Reshaping a minibinder for a flavin reductase-like protein

A lone arginine stood out as the only basic residue in one patch of the target, a flavin reductase-like domain-containing protein from Actinoplanes toevensis. The patch took in strands, loops and a short stretch of helix, and the binder was a helical minibinder of 94 residues.

The target sequence, possibly one domain of the protein, was: MPWWETILTSYPSTVALVASRTAAGEPVGMLVSSFVAVSQTPPMIGFLAATQSSSYAAISAVGRLTVSIPALDQRPVIRSFGRKTADRFASSDFIASHNGLPRLSEGVAWMDATIIDERTYGDHVLVIAAVDAFGTGRRSEPLMYRHGGYGGFAAPAA

The starting binder was: SKKKLTKAEREQRQRNELEILALRAQYRRLAEQYEAGKLTDDELQAFVNRIVELAEKYGVPFDEEELKKLPLEEQMEALKKAKEEIIEKIRERN

Predicted structure:
């Protein structure tokens, strides 16, 4: 059993939707399970992108992005987005952020950011971005991912 | 003599440094694609747009129309020079 798949089943991950537009204005985006807060002052965030990701290549070329944190009840939106159809951004679930890039209209939180560093580690690029603007949306439990499915945080049972 | 920076001055210096880091990252991606022979028109235009924006913000002369008349190699050199001038202007405001 591959170590990577063994470890991914052992813990929950974040779900974040990273989106941008090409210079021609076409929306592009990707789902990441690796979203992390990197610095409080100045505000910086990070995530990992596969080196072979064509979506990340497009985002990297413009250097600006928006991150959306989906709510638990947005699981269908996220599953639909994950199918990677040509019209995945046509849904009314997306609006323009302050930087003009697509974000989820009904998510828990969003961040507009500018890439300030990229470094390759094996088969992934660690992306560091400075937060330009941010906000919260619905007061809701965030959507979480665990290998094998999406779920949410529950009140402590133990 | 050493003066303590106000909170606002520290925050502005941090924003200035983040802007420098972003511009350098953007140039590095551009240069890597150029050297690999994989630079697309969209990638070049995205960087040119960024340079035009920053040049206006920081008072650096830059003429996009004159840039586009140059062979690509000379465009890359002009963009590198503009990047360096912009970084200098950002640091002068610290």
């Amino acid at each position: 059993m591959p170590w990577w798949e063994t470890i991914l089943t052992s813990y929950p991950s974040t779900v974040a939707l990273v989106a941008s537009r090409t210079a021609a204005g076409e929306p592009v985006g990707m789902l990441v399970s690796s979203f992390v807060a990197v610095s409080q002052t100045p505000p910086m965030i990070g995530f990992l992108a596969a080196t072979q990701s064509s979506s990340y290549a497009a985002i990297s070329a413009v250097g600006r992005l928006t991150v959306s944190i989906p709510a638990l009840d947005q699981r269908p939106v996220i599953r639909s987005f994950g199918r990677k159809t040509a019209d995945r951004f046509a849904s009314s679930d997306f609006i323009a952020s302050h930087n003009g890039l697509p974000r989820l209209s009904e998510g828990v939180a969003w961040m507009d950011a500018t890439i300030i560093d990229e470094r390759t580690y094996g088969d992934h690029v660690l992306v560091i971005a400075a937060v330009d603007a941010f906000g919260t949306g619905r007061r809701s439990e965030p959507l979480m991912y665990r290998h094998g499915g999406y779920g949410g945080f529950a009140a402590p049972a133990a | 003599s050493k003066k303590k920076l106000t909170k606002a001055e520290r925050e502005q210096r941090q924003r200035n440094e983040l802007e420098i880091l972003a511009l350098r990252a953007q140039y590095r991606r551009l240069a890597e694609q150029y050297e690999a022979g994989k630079l697309t028109d969209d990638e070049l235009q995205a960087f040119v747009n960024r340079i035009v924006e920053l040049a206006e913000k920081y008072g650096v002369p830059f003429d996009e129309e004159e840039l586009k008349k140059l062979p690509l190699e000379e465009q890359m050199e002009a963009l590198k020079k503009a990047k360096e001038e912009i970084i200098e202007k950002i640091r002068e405001r610290n």

All structures and changes in binding described here were computed, and none was measured. Each design made swaps in the best binder so far, called the template. The first template had no reliable predicted position on the target.

The first design changed glutamine 14 to methionine and leucine 21 to histidine, both in binder helix 1 and without assignable contacts. With these swaps, the predicted association seemed to deteriorate. There was still no dependable pose to explain why, and the template stayed.

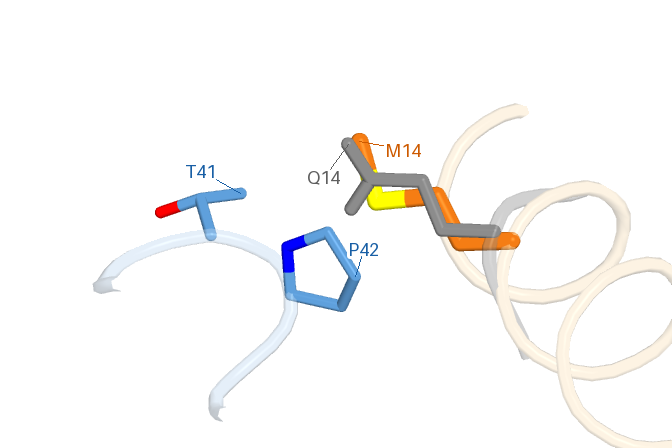
Glutamine 14 to methionine near target Thr41 and Pro42, with the old side chain gray, the new one orange and target residues blue. Here and below, any dashes link polar atoms that lie close in one sampled model; the discussion ignores those that don't recur across predictions.

Next came alanine 25 to glutamate in helix 1 and glutamate 43 to glutamine in helix 2, again with no known contacts. The computed call was no real difference. The binder remained unplaced, and neither swap was kept.

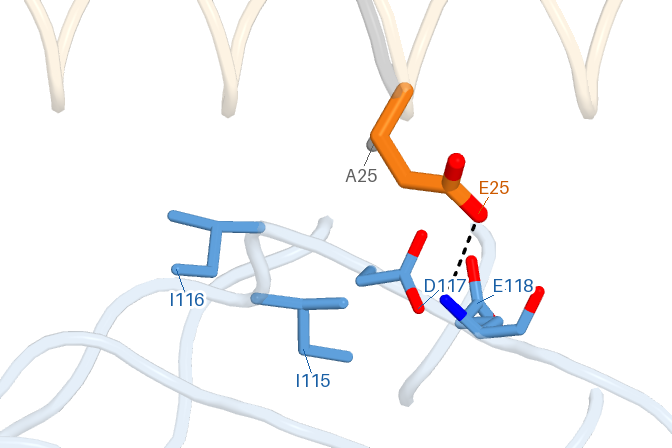
Alanine 25 to glutamate near target Ile115, Ile116, Asp117 and Glu118.

Leucine 18 to isoleucine in helix 1 was paired with glutamate 65 to alanine in helix 3, neither having a defined partner. Checked in silico, this looked like a downgrade and was dropped. No trustworthy interface emerged to suggest a cause.

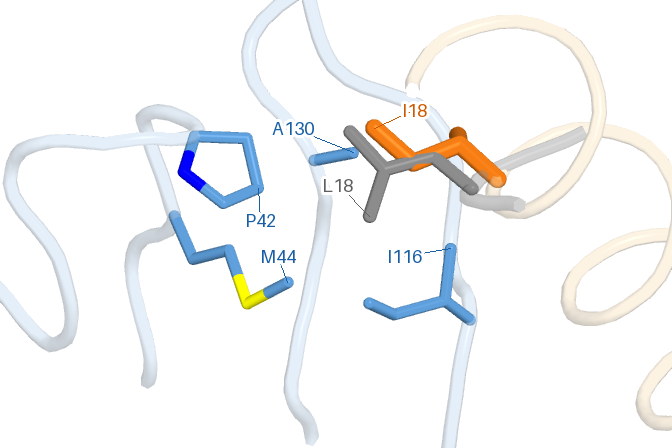
Leucine 18 to isoleucine near target Pro42, Met44, Ile116 and Ala130.

Still without contacts to go on, the following design took leucine 18 to phenylalanine and alanine 25 to valine. Once these swaps were made, the predicted interaction was greatly strengthened, and this became the template. Helix 1 now had a definite seat, with binder Phe18 against target Pro42, Met44, Ile116 and Ala130, and binder Val25 against target Ile116 and Glu118. Two turns apart on one helical face, the larger side chains probably buried more nonpolar surface around target Ile116, though their contributions could not be separated.

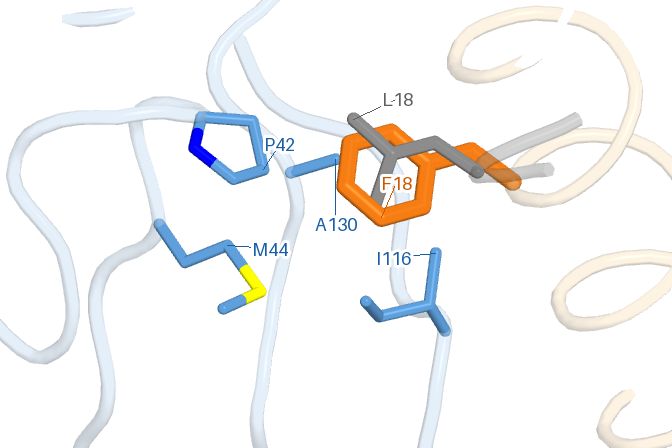
Leucine 18 to phenylalanine near target Pro42, Met44, Ile116 and Ala130.

Valine 25 to glutamate came with asparagine 49 to tyrosine in helix 2. The valine had rested on target Ile116 and Glu118, while the asparagine grazed target Ala23. With this pair, the modelled association seemed to deteriorate sharply, and the template stayed. The binder lost its defined pose. A carboxylate beside target Asp117 and Glu118 would plausibly be repelled, which may have gone unnoticed earlier when there was no pose to lose, but the tyrosine could also have contributed.

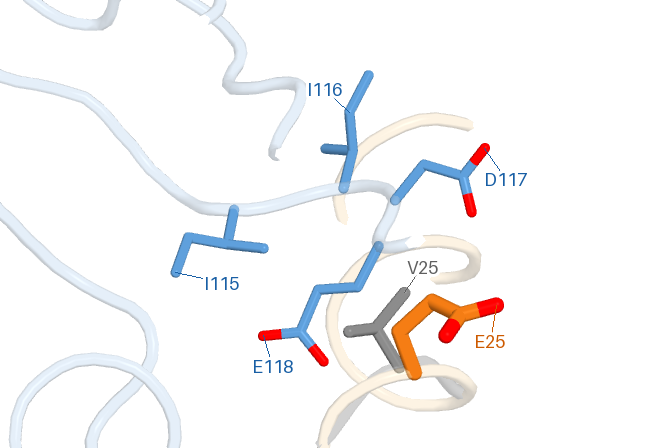
Valine 25 to glutamate, overlaid on the template's pose, near target Ile115 through Glu118.

In helix 2, glutamine 45 to methionine and asparagine 49 to valine replaced residues that respectively lay against and brushed target Ala23. The predicted call was a draw, so neither was retained. Binder Met45 reached target Ala23 and Ala24, while binder Val49 made no lasting contact, suggesting that neither original amide was essential.

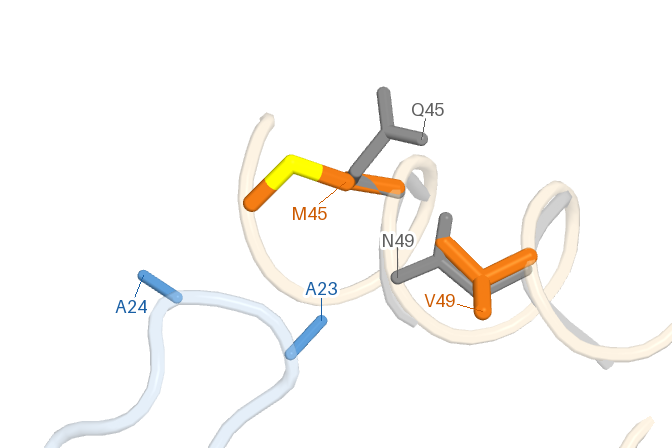
Glutamine 45 to methionine and asparagine 49 to valine near target Ala23 and Ala24.

Another design combined alanine 22 to methionine with glutamate 43 to threonine. The alanine, in helix 1, had skimmed target Thr114, Ile115 and Ile116, and the glutamate had leaned on target Ala61. In silico, this looked like a severe downgrade and was discarded. No reliable pose survived. Methionine may have been too long to fit between helix and strand, although the threonine was not tested alone.

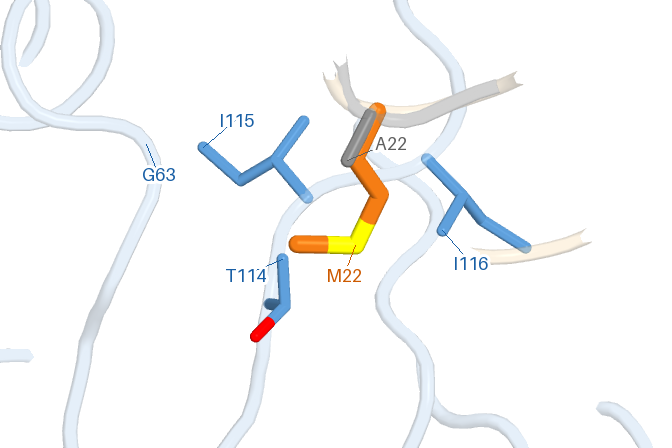
Alanine 22 to methionine, overlaid on the template's pose, near target Gly63, Thr114, Ile115 and Ile116.

Glutamine 14 to leucine and arginine 28 to glutamine both fell in helix 1. The old glutamine had touched target Pro42, and the arginine had formed a salt bridge with target Asp117 and a hydrogen bond to the backbone of target Glu118. Once both were replaced, the predicted interaction was badly undermined, and the template stood. The binder could no longer be placed with confidence. Glutamine lacks arginine's charge and reach, a likely explanation, though the leucine may have shared the blame.

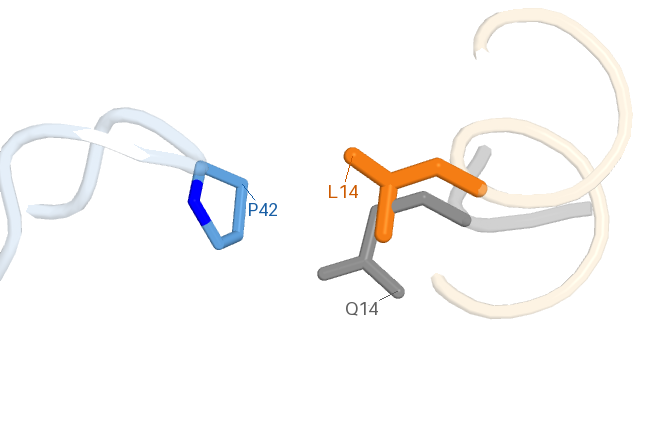
Glutamine 14 to leucine near target Pro42.

Aspartate 42 to leucine altered a helix 2 residue in glancing contact with target Thr22 and Ala23. The computed call was better, making this the template. Binder Leu42 settled against target Ala24, and farther along the helix, binder Glu53 gained a salt bridge with target Arg64. A nonpolar side chain probably suited the loop's alanines better than a carboxylate, which is costly to remove from water.

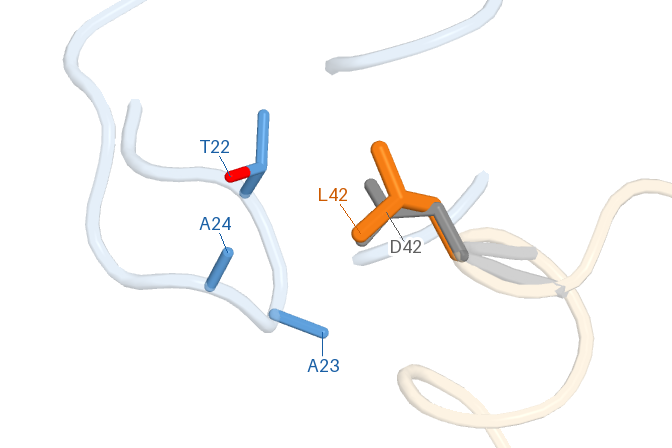
Aspartate 42 to leucine near target Thr22, Ala23 and Ala24.

Phenylalanine 18 to tyrosine added a hydroxyl to the ring nestled among target Pro42, Met44, Ile116 and Ala130. Checked computationally, it looked like a downgrade, so phenylalanine stayed. The tyrosine lost target Met44 while keeping the other contacts. Presumably the ring shifted because this nonpolar patch offered its hydroxyl no good partner.

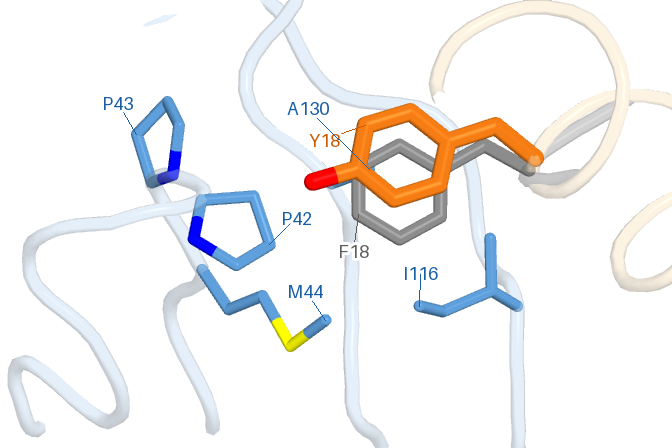
Phenylalanine 18 to tyrosine near target Pro42, Met44, Ile116 and Ala130.

Leucine 21 to isoleucine and alanine 46 to valine changed residues lying on target Ile116 and Val62, respectively. Once they were made, the modelled interaction was severely weakened, and both were left behind. The pose became uncertain. Both new side chains branch close to the backbone, which helices tolerate less well, and valine may also have crowded the approach of helix 2 to target Val62.

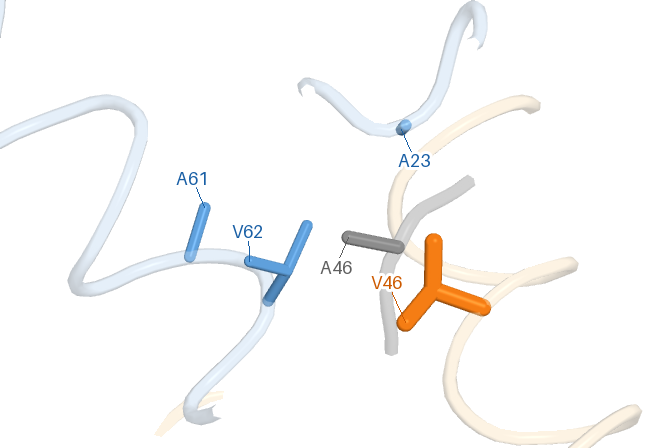
Alanine 46 to valine near target Ala23, Ala61 and Val62.

Leucine 21 to alanine was then paired with glutamine 33 to arginine in helix 1. The leucine had contacted target Ile116, whereas the glutamine had no regular partner. With these swaps, the predicted association seemed to improve, and both entered the template. Binder Ala21 still met target Ile116, and binder Arg33 made no persistent contact. Alanine favors helices and may have allowed a closer fit, while arginine may have helped through longer-range electrostatics, but the contacts did not settle the matter.

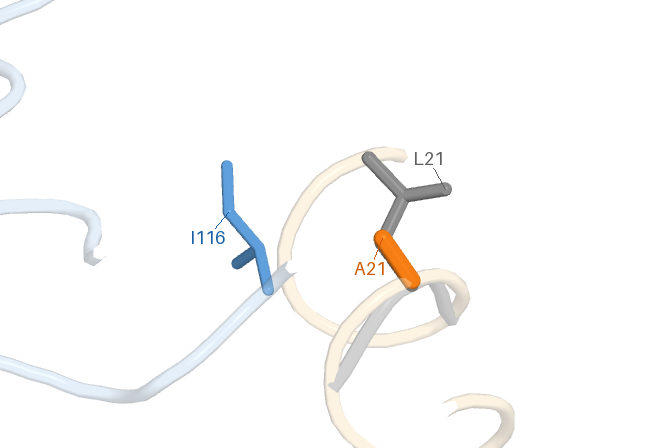
Leucine 21 to alanine near target Ile116.

Alanine 78 to threonine changed a helix 4 position with no sustained target contact. The predicted call was essentially no difference, and alanine was retained. The threonine found no partner either, as might be expected away from the interface.

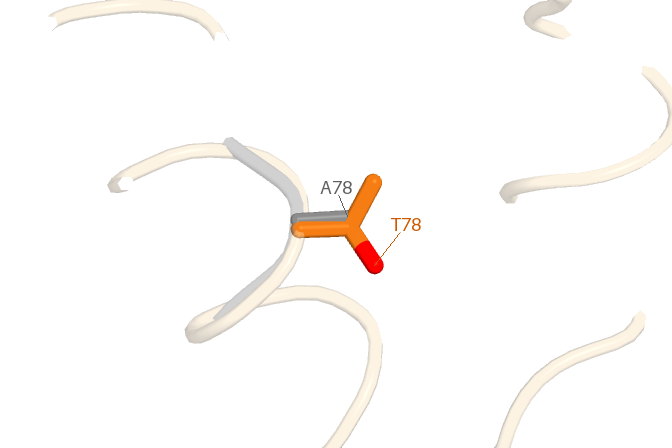
Alanine 78 to threonine, with no target residue close enough to draw.

Glutamate 19 to aspartate in helix 1 accompanied leucine 54 to tyrosine in helix 2. Neither old residue had steadily engaged the target. In silico, this looked like an upgrade, and it became the template. Binder Tyr54 hydrogen bonded to target Arg64, while binder Asp19 stayed unengaged. Binder Arg50 now lay against target Arg64 and bonded to the backbone of target Val62, and binder Arg29 met target Ser60. Tyrosine's reach and hydroxyl offered a plausible explanation, although the aspartate could have acted indirectly.

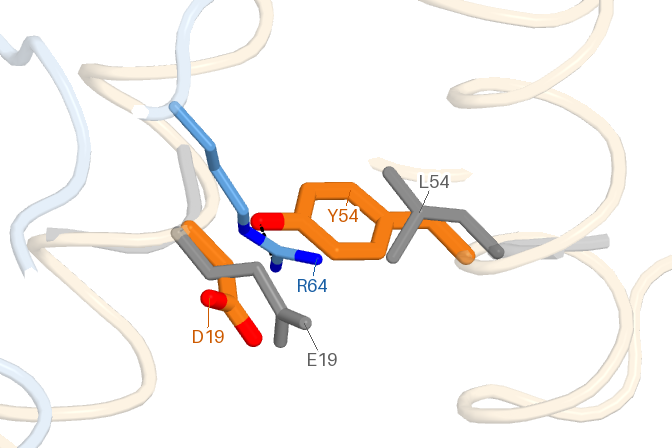
Leucine 54 to tyrosine and glutamate 19 to aspartate, shown with target Arg64.

Alanine 46 to threonine and glutamate 53 to aspartate came next, both in helix 2. The alanine had sat against target Val62, and the glutamate had paired with target Arg64. Once these swaps were made, the predicted interaction was heavily undermined, and the template was unchanged. No convincing pose remained. Threonine, like valine before it, may have been too bulky at position 46, and the shorter aspartate may have fallen short of the arginine.

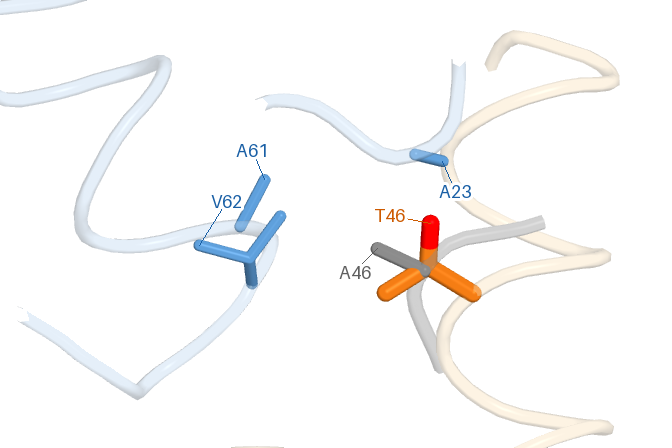
Alanine 46 to threonine near target Ala23, Ala61 and Val62.

Leucine 30 to valine in helix 1 was combined with glutamate 43 to aspartate. The leucine had no stable target contact, and the glutamate had rested on target Ala61. With both swaps, the modelled association seemed to hold, and neither was adopted. Binder Asp43 only brushed target Ala61, and binder Val30 stayed clear. Binder Arg33 gained hydrogen bonds to target Ser60 and the backbone of target Ala57, while binder Arg28 lost its salt bridge to target Asp117, so gains and losses may have cancelled.

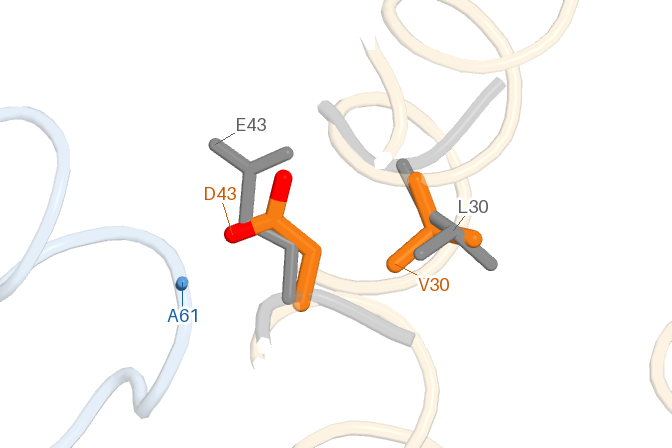
Glutamate 43 to aspartate and leucine 30 to valine, shown with target Ala61.

The best design overall therefore carried Phe18, Asp19, Ala21, Val25, Arg33, Leu42 and Tyr54 in place of the starting residues. It was predicted to bind far better than the start, with a confidently modelled interface.

Its sequence was: SKKKLTKAEREQRQRNEFDIAALRVQYRRLAERYEAGKLTDLELQAFVNRIVEYAEKYGVPFDEEELKKLPLEEQMEALKKAKEEIIEKIRERN

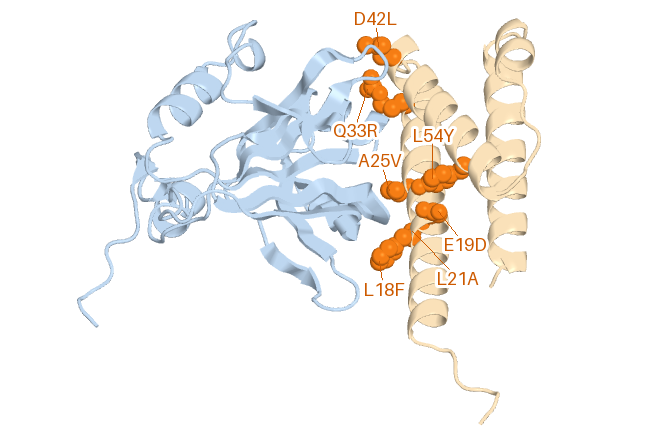
The whole final complex, with the target pale blue, the binder pale orange and side chains that differ from the start as orange spheres.

The predictions favored a nonpolar face on binder helix 1 around target Ile116, with phenylalanine at 18 reaching target Pro42, Met44 and Ala130, alanine sufficing at 21, and valine at 25. Polar contacts bordered it: binder Arg28 and Arg29 paired with target Asp117 and Glu118, respectively, and binder Gln26 bonded to the backbone of target Ala61 and Val62. On helix 2, they favored leucine at 42 against the target's Ala23 and Ala24, with a long acid at 53 and tyrosine at 54 engaging target Arg64.

The clearest thing to avoid was a hydroxyl on the ring at binder position 18. Less certainly, since these swaps came in pairs, the predictions argued against an acid at 25, losing the arginine at 28, shortening the glutamate at 53, or enlarging the alanines at 22 and 46, where the helices passed close to the target.